# Side-chain replacements in a nanobody modelled against a Campylobacter tetratricopeptide repeat protein

Target, a Campylobacter tetratricopeptide repeat protein or possibly one domain of it: MVKFTLVGYLLGCANLGSLYEQGLGVKKDAQKAGEIWRKACEAKDGMSCFNLGTLYYNAMLGEKDVANAKNYLQKACAYGWNDGCEAAEAIEKAVKR

Starting nanobody, numbered sequentially rather than by an antibody scheme: QVQLVESGGGLVQAGGSLRLSCAASGRTSLIRYMGWFRQAPGKEREFVAVVKWSSGSTDYAHSVKGRFTISRDNAKNTVYLQMNSLKPEDTAVYYCAVQEIFAVANRFGYWGQGTQVTVSS

All structures and binding outcomes described here were computed, not measured.

Round 1. Replacing Val104→Pro in the binder's CDR3 left predicted binding about where it was. Valine had only grazed target Glu21, Trp37, Phe50, Asn51 and Thr54, and proline grazed the same residues except Trp37. The loop apparently accepted proline's constrained backbone without gaining closer packing, and the starting sequence remained the working design.

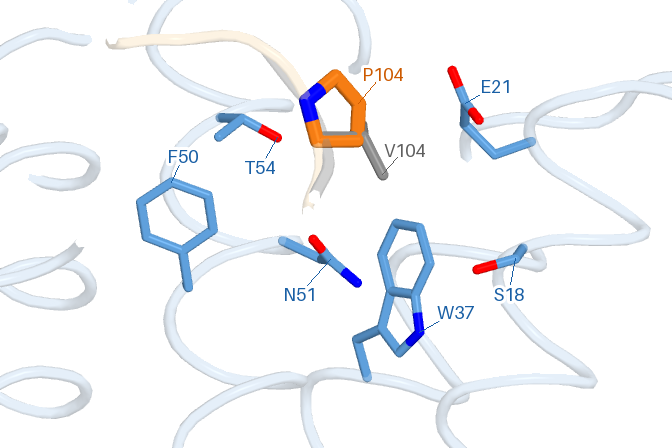
Val104→Pro near target Glu21, Trp37, Phe50, Asn51 and Thr54, with the old side chain gray, the new one orange and target residues blue. Only one of the repeated predictions is pictured each time, with dashes for its possible hydrogen bonds; a bond that most other predictions lack is treated as absent in the text.

Round 2. Relative to the working design, Ile101→Val with Phe102→Glu in CDR3 was predicted to strongly disfavor complex formation. Ile101 had rested on target Ala87 and Ala90, while Phe102 lay against target Tyr57, Leu73, Ala87 and Ile91 and hydrogen-bonded through its backbone to Asn58. The variant could not be placed reliably. A carboxylate would plausibly be costly in this nonpolar patch, although the two replacements were not separated. Both were discarded.

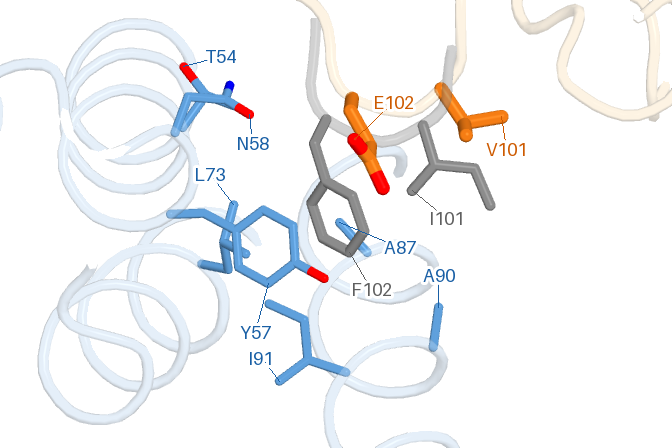
Phe102→Glu and Ile101→Val, with target Tyr57, Leu73, Ala87, Ala90 and Ile91.

Round 3. The computed effect of Ile101→Leu with Asn106→Leu, both in CDR3, was roughly neutral. Leu101 kept target Ala87 but lost Ala90. Asn106 had merely brushed target Val2 and Met47, whereas Leu106 packed against target Val7 and Leu10. Binder Tyr33 also gained packing and a hydrogen bond with target Asp83. These additions brought no net benefit, and the pair was not kept.

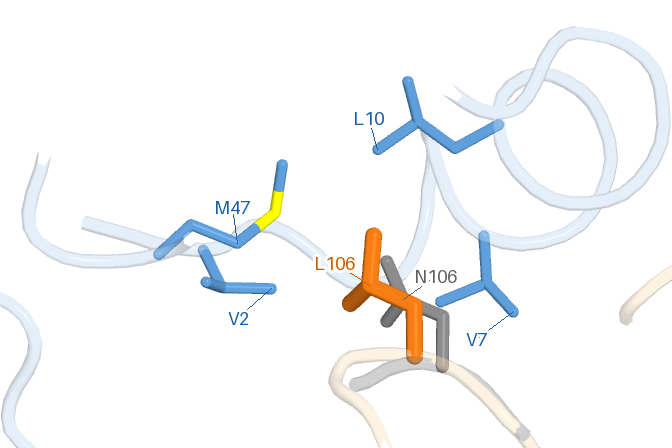
Asn106→Leu, with target Val2, Val7, Leu10 and Met47.

Round 4. Two changes were made to the binder, Ile101→Thr and Asn106→Asp, and the predicted outcome was essentially no change. Threonine retained only target Ala87, and aspartate formed a hydrogen bond to target Ser18. Elsewhere, binder Tyr33 bonded to target Asp83 and framework Phe37 met target Phe4. Losing the Ala90 contact again appeared tolerable, but neither replacement was adopted.

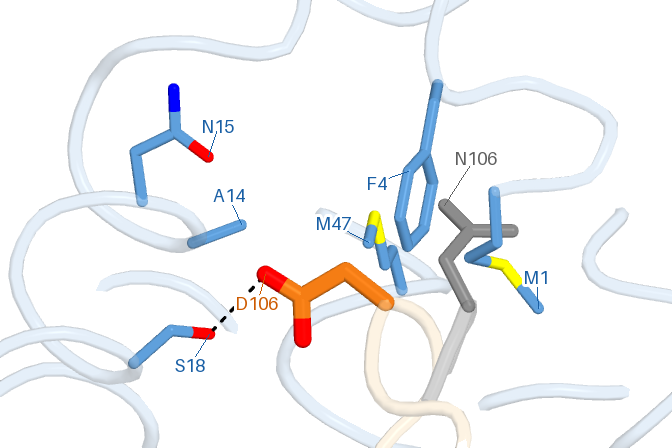
Asn106→Asp, with target Phe4, Asn15, Ser18 and Met47.

Round 5. Against the target, Ala103→Tyr in CDR3 made for a binder of similar predicted strength. Like alanine, tyrosine made only glancing contact with target Phe50 and Thr54. That so much extra bulk added nothing suggested a side chain directed away from the interface. The working design kept alanine.

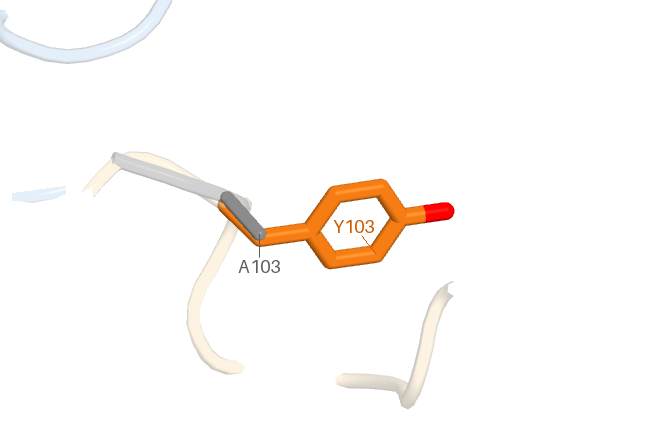
Ala103→Tyr, with no target residue close enough to be drawn.

Round 6. With Ala103→Ile and Asn106→Trp, predicted binding got worse. The original residues had been peripheral, Ala103 near target Phe50 and Thr54 and Asn106 near target Val2 and Met47. No dependable binding arrangement emerged for the variant. A branched side chain and a bulky indole might together have disturbed the loop, but the old contacts did not explain the decline. The pair was rejected.

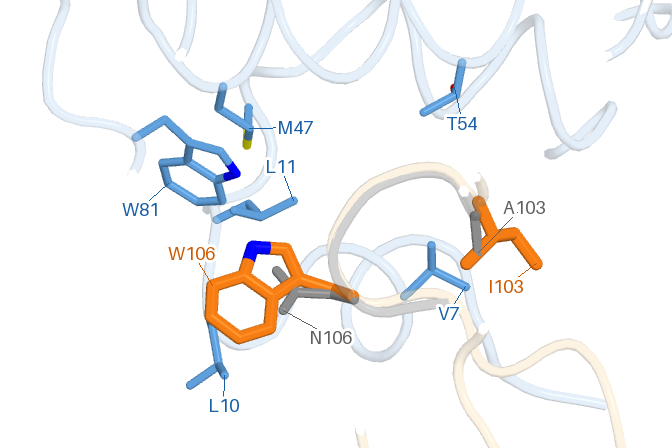
Asn106→Trp and Ala103→Ile, with target Val7, Leu10, Met47, Thr54 and Trp81.

Round 7. Compared with the working design, Arg32→Gly in CDR1 with Phe102→Arg seemed to disfavor the modelled complex severely. Arg32 had packed against target Asp83 and formed a salt bridge with it, and Phe102 had occupied the target's nonpolar patch. The variant's position on the target was uncertain. As in round 2, a charge at 102 accompanied a large loss, though the missing salt bridge could have contributed. Neither replacement was retained.

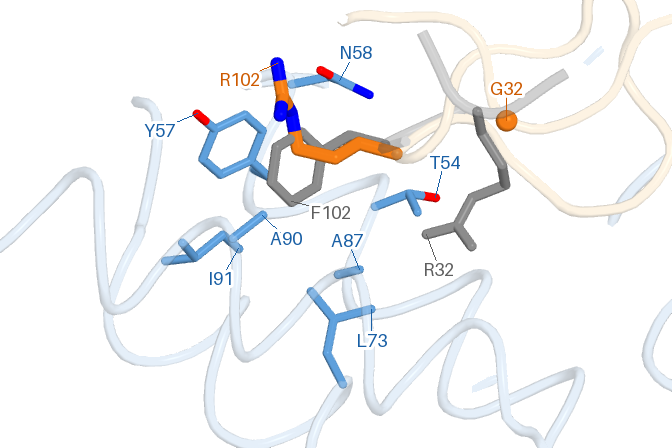
Phe102→Arg and Arg32→Gly, with target Tyr57, Asn58, Leu73, Ala87 and Ile91.

Round 8. The effect of Asn106→Asp alone on predicted binding was neutral. Aspartate lightly touched target Met47, lost asparagine's faint contact with target Val2, and did not reproduce the Ser18 hydrogen bond of round 4. The similar results of the two rounds implied that Ile101→Thr had also mattered little. The working design was unchanged.

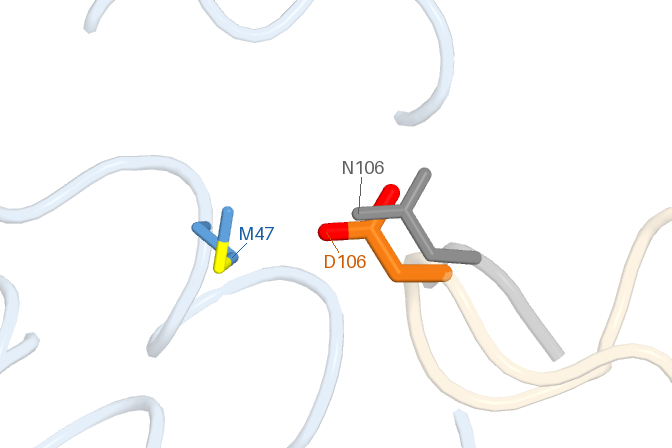
Asn106→Asp beside target Met47.

Round 9. The binder received Phe102→Val and Val104→Tyr, with no appreciable change in computed binding. In a shifted pose, Val102 packed against target Thr54, Tyr57, Ala87 and Ile91 but lost Leu73 and the backbone bond to Asn58. Tyr104 packed against target Glu21, Trp37, Asn51, Thr54 and Leu55, and the backbone of binder Ala103 bonded to Thr54. Gains around 104 may have offset losses at 102. The pair was set aside.

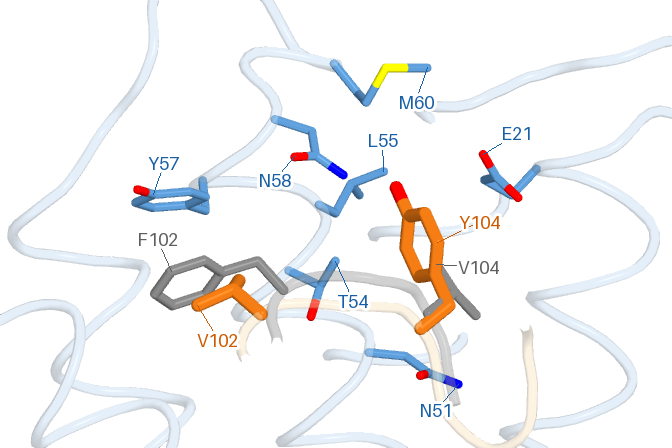
Phe102→Val and Val104→Tyr, with target Glu21, Asn51, Thr54, Leu55, Tyr57 and Asn58.

Round 10. Ala103→Tyr together with Val104→Leu made for a worse predicted binder. Both original residues had touched the target only lightly, around its Phe50 and Thr54, and the variant had no trustworthy pose from which to read new contacts. Because Tyr103 alone had been neutral, the cost appeared to come from leucine in this setting or from the combination. Both were dropped.

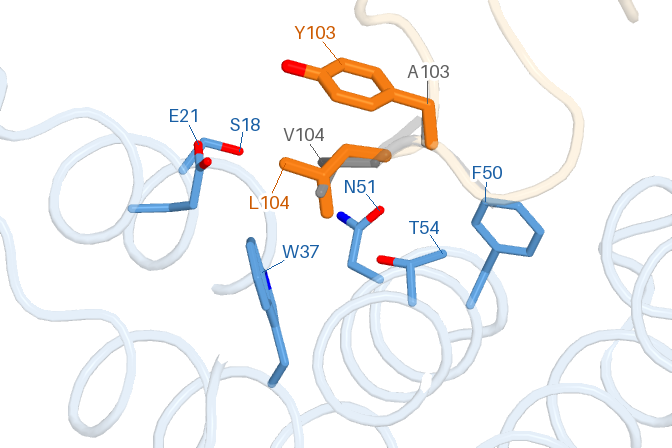
Val104→Leu and Ala103→Tyr, with target Glu21, Trp37, Phe50, Asn51 and Thr54.

Round 11. When it came to Asn106→Gly, predicted binding got better. Asparagine's slight contacts with target Val2 and Met47 gave way to equally slight ones with target Tyr9 and Leu10. The binder also repositioned, bringing its CDR2 residue Asp59 against target Leu6. Since glycine touched so little, its small size or backbone freedom probably allowed a seating that asparagine and aspartate had not. Gly106 entered the working design.

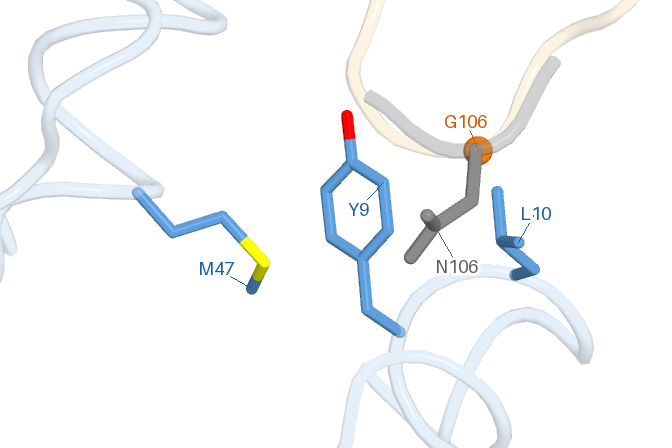
Asn106→Gly, with target Tyr9, Leu10 and Met47.

Round 12. Relative to the new working design, Tyr33→Arg in CDR1 with Asp59→Lys in CDR2 was predicted to favor complex formation. Tyr33 had packed against target Leu6 and hydrogen-bonded to target Asp83; in another shifted pose, arginine formed a salt bridge with that aspartate. Asp59 had contacted target Leu6 and the backbone of Val7, whereas lysine found no lasting partner. The new charge pair was a plausible source of the gain, but neither replacement was tested alone. Both were carried forward.

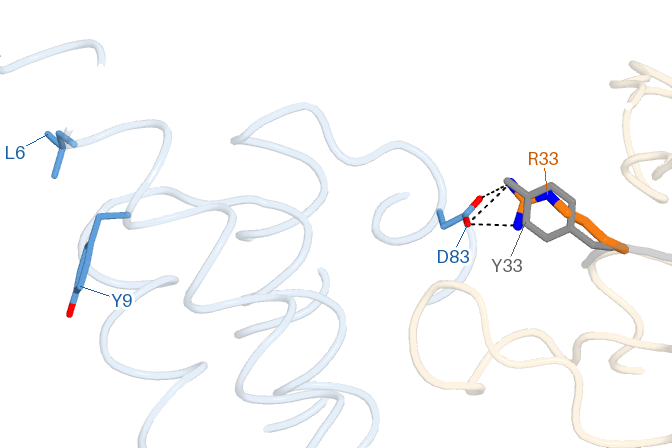
Tyr33→Arg, with target Leu6, Tyr9 and Asp83.

Round 13. The effect of Phe102→Val on predicted binding, judged against the working design, was a large reduction. Valine kept target Tyr57, Ile91 and the backbone bond to Asn58 but no longer reached Leu73 or Ala87. Binder Val104 also lost its packing against target Asn51. Valine was evidently too small to fill the patch; its tolerance in round 9 may have depended on Tyr104 and a different pose. Phe102 stayed.

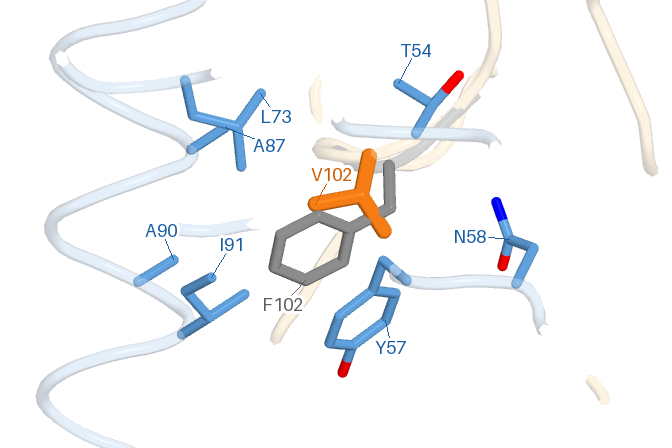
Phe102→Val, with target Tyr57, Asn58, Leu73, Ala87 and Ile91.

Round 14. A single change, Val104→Gln, was made to the binder, and computed binding was about the same. Valine by now packed against target Glu21 and Asn51, and the longer glutamine additionally reached target Trp37. This partly polar site accommodated an amide, but the extra contact gave no clear advantage. Val104 was retained.

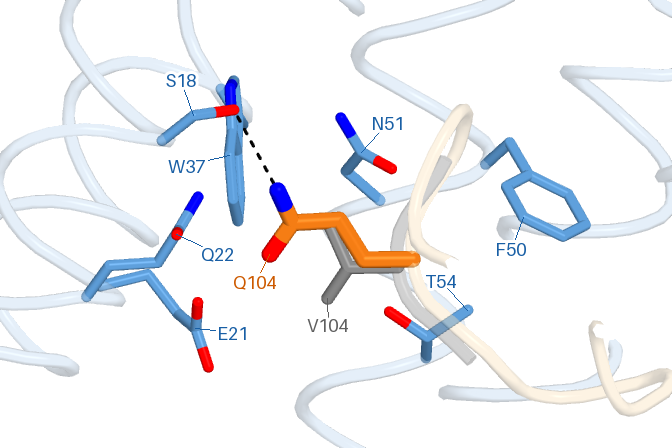
Val104→Gln, with target Glu21, Trp37 and Asn51.

Round 15. Against the target, Phe102→Leu made for a weaker binder in the prediction. Leucine preserved packing with target Tyr57 and Ile91 and the backbone bond to Asn58, while losing Leu73 and Ala87. The penalty was smaller than for valine in the same background, consistent with a need for nonpolar volume across the patch. The replacement was rejected.

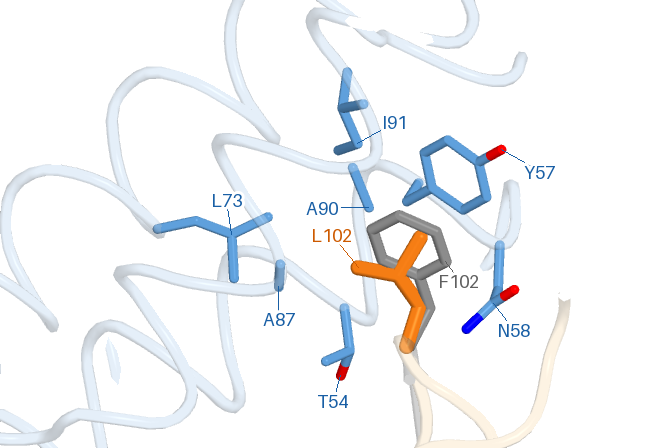
Phe102→Leu, with target Tyr57, Asn58, Leu73, Ala87 and Ile91.

Round 16. With Arg33→Ser and Phe102→Ile, modelled binding declined. Serine gave up the salt bridge to target Asp83 and made no persistent contact. Isoleucine packed against target Thr54, Tyr57, Ala87 and Ile91 and kept the backbone bond to Asn58, but missed Leu73. Binder Arg107 also lost its packing against target Gln22. Either replacement could have accounted for the decline, and neither was kept.

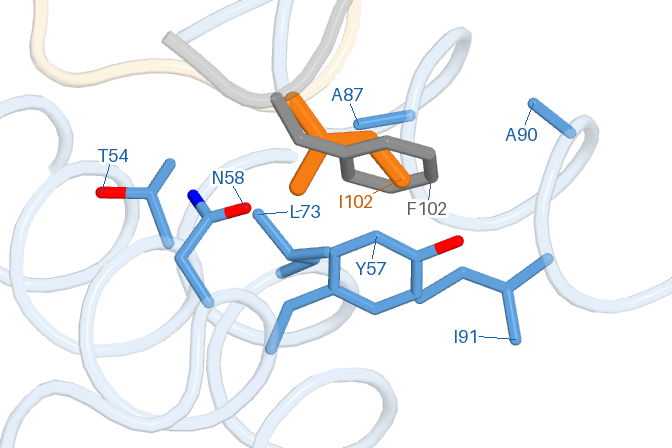
Phe102→Ile, with target Thr54, Tyr57, Leu73, Ala87 and Ile91.

Round 17. Relative to the working design, Arg33→Ser with Arg107→Leu in CDR3 seemed to disfavor the predicted complex. Ser33 again lacked a stable partner. Arg107 had formed a salt bridge with target Glu21 and lain against target Gln22, whereas leucine, in an altered pose, met target Asn15 and Leu16. The new packing apparently could not make up for two lost salt bridges, whose separate contributions remained unknown. Both arginines stayed.

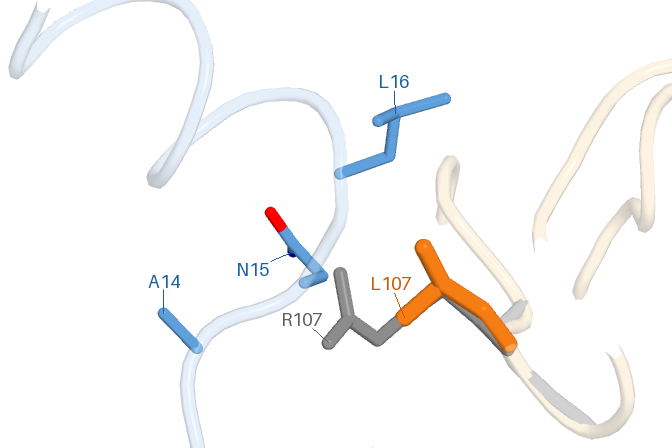
Arg107→Leu, with the old binder laid onto the new pose, near target Ala14, Asn15 and Leu16.

Round 18. The predicted effect of Arg32→Asn with Val104→Asn was close to neutral. Arg32 had packed against target Phe50 and Asp83, engaging the latter through a salt bridge and a hydrogen bond to its backbone. Asn32 made only a hydrogen bond to Asp83. As the pose shifted, Asn104 left target Glu21, packed against Trp37 and Asn51, and bonded to Thr54. Arg32 thus appeared replaceable, perhaps because binder Arg33 also supplied a charge for Asp83. The pair was not adopted.

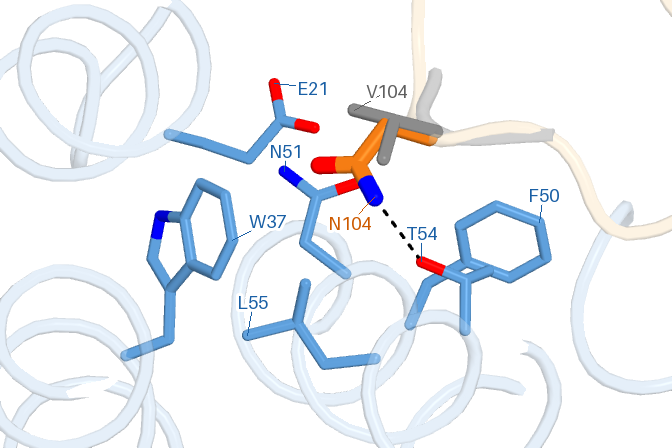
Val104→Asn, with target Glu21, Trp37, Asn51 and Thr54.

Round 19. The binder received Arg32→Ser and Val104→Leu, and the predicted outcome was an improvement. Serine exchanged arginine's contacts with target Phe50 and Asp83 for a hydrogen bond to target Glu86, against which binder Ile101 now also packed. Leucine kept target Glu21 and Asn51 and added Trp37. Glutamine had reached the same residues without benefit, and leucine had been part of the unfavorable pair in round 10, so the gain may have depended on Ser32 or the earlier replacements. Both were carried forward.

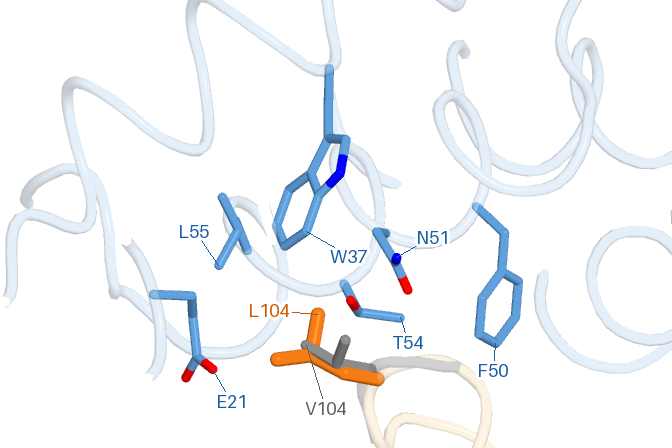
Val104→Leu, with target Glu21, Trp37 and Asn51.

The best design overall combined Arg32→Ser, Tyr33→Arg, Asp59→Lys, Val104→Leu and Asn106→Gly. Its predicted binding was far better than that of the starting nanobody, and its interface was modelled with confidence.

Final sequence: QVQLVESGGGLVQAGGSLRLSCAASGRTSLISRMGWFRQAPGKEREFVAVVKWSSGSTKYAHSVKGRFTISRDNAKNTVYLQMNSLKPEDTAVYYCAVQEIFALAGRFGYWGQGTQVTVSS

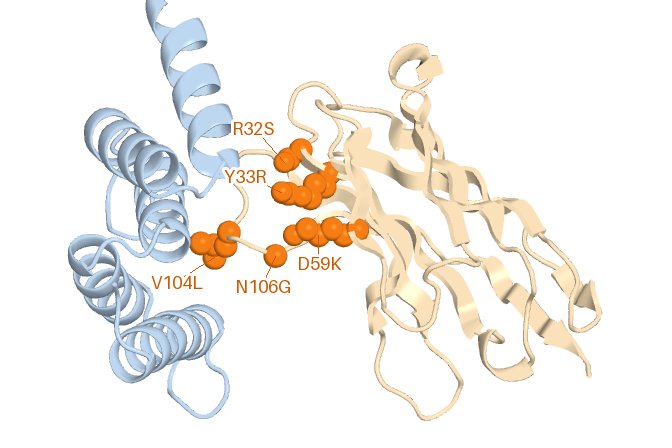
The whole final complex, with the target pale blue, the binder pale orange and side chains that differ from the start as orange spheres.

The predictions favored a binder anchored by phenylalanine at 102, spanning target Tyr57, Leu73, Ala87, Ala90 and Ile91. Backbone hydrogen bonds from binder Phe102 to target Asn58 and from binder Ala105 to target Asn51 accompanied this packing. Positive side chains met the target's acidic residues: Arg33 paired with Asp83, Lys52 with Asp83 and Glu86, and Arg107 with Glu21. Lys52 and Ala105 were never varied, so their roles rested on the structures alone.

Around this core, the predictions favored glycine at binder position 106 and, as a pair, a small hydrogen-bonding serine at 32 near target Glu86 with leucine at 104 against target Trp37. Positions 101 and 103 tolerated some variation without benefit, and Lys59 had no demonstrated role of its own. The predictions argued against charged or smaller aliphatic residues at 102, against the combinations that removed Arg33, and against pairing a larger residue at 103 with added bulk at 104 or 106.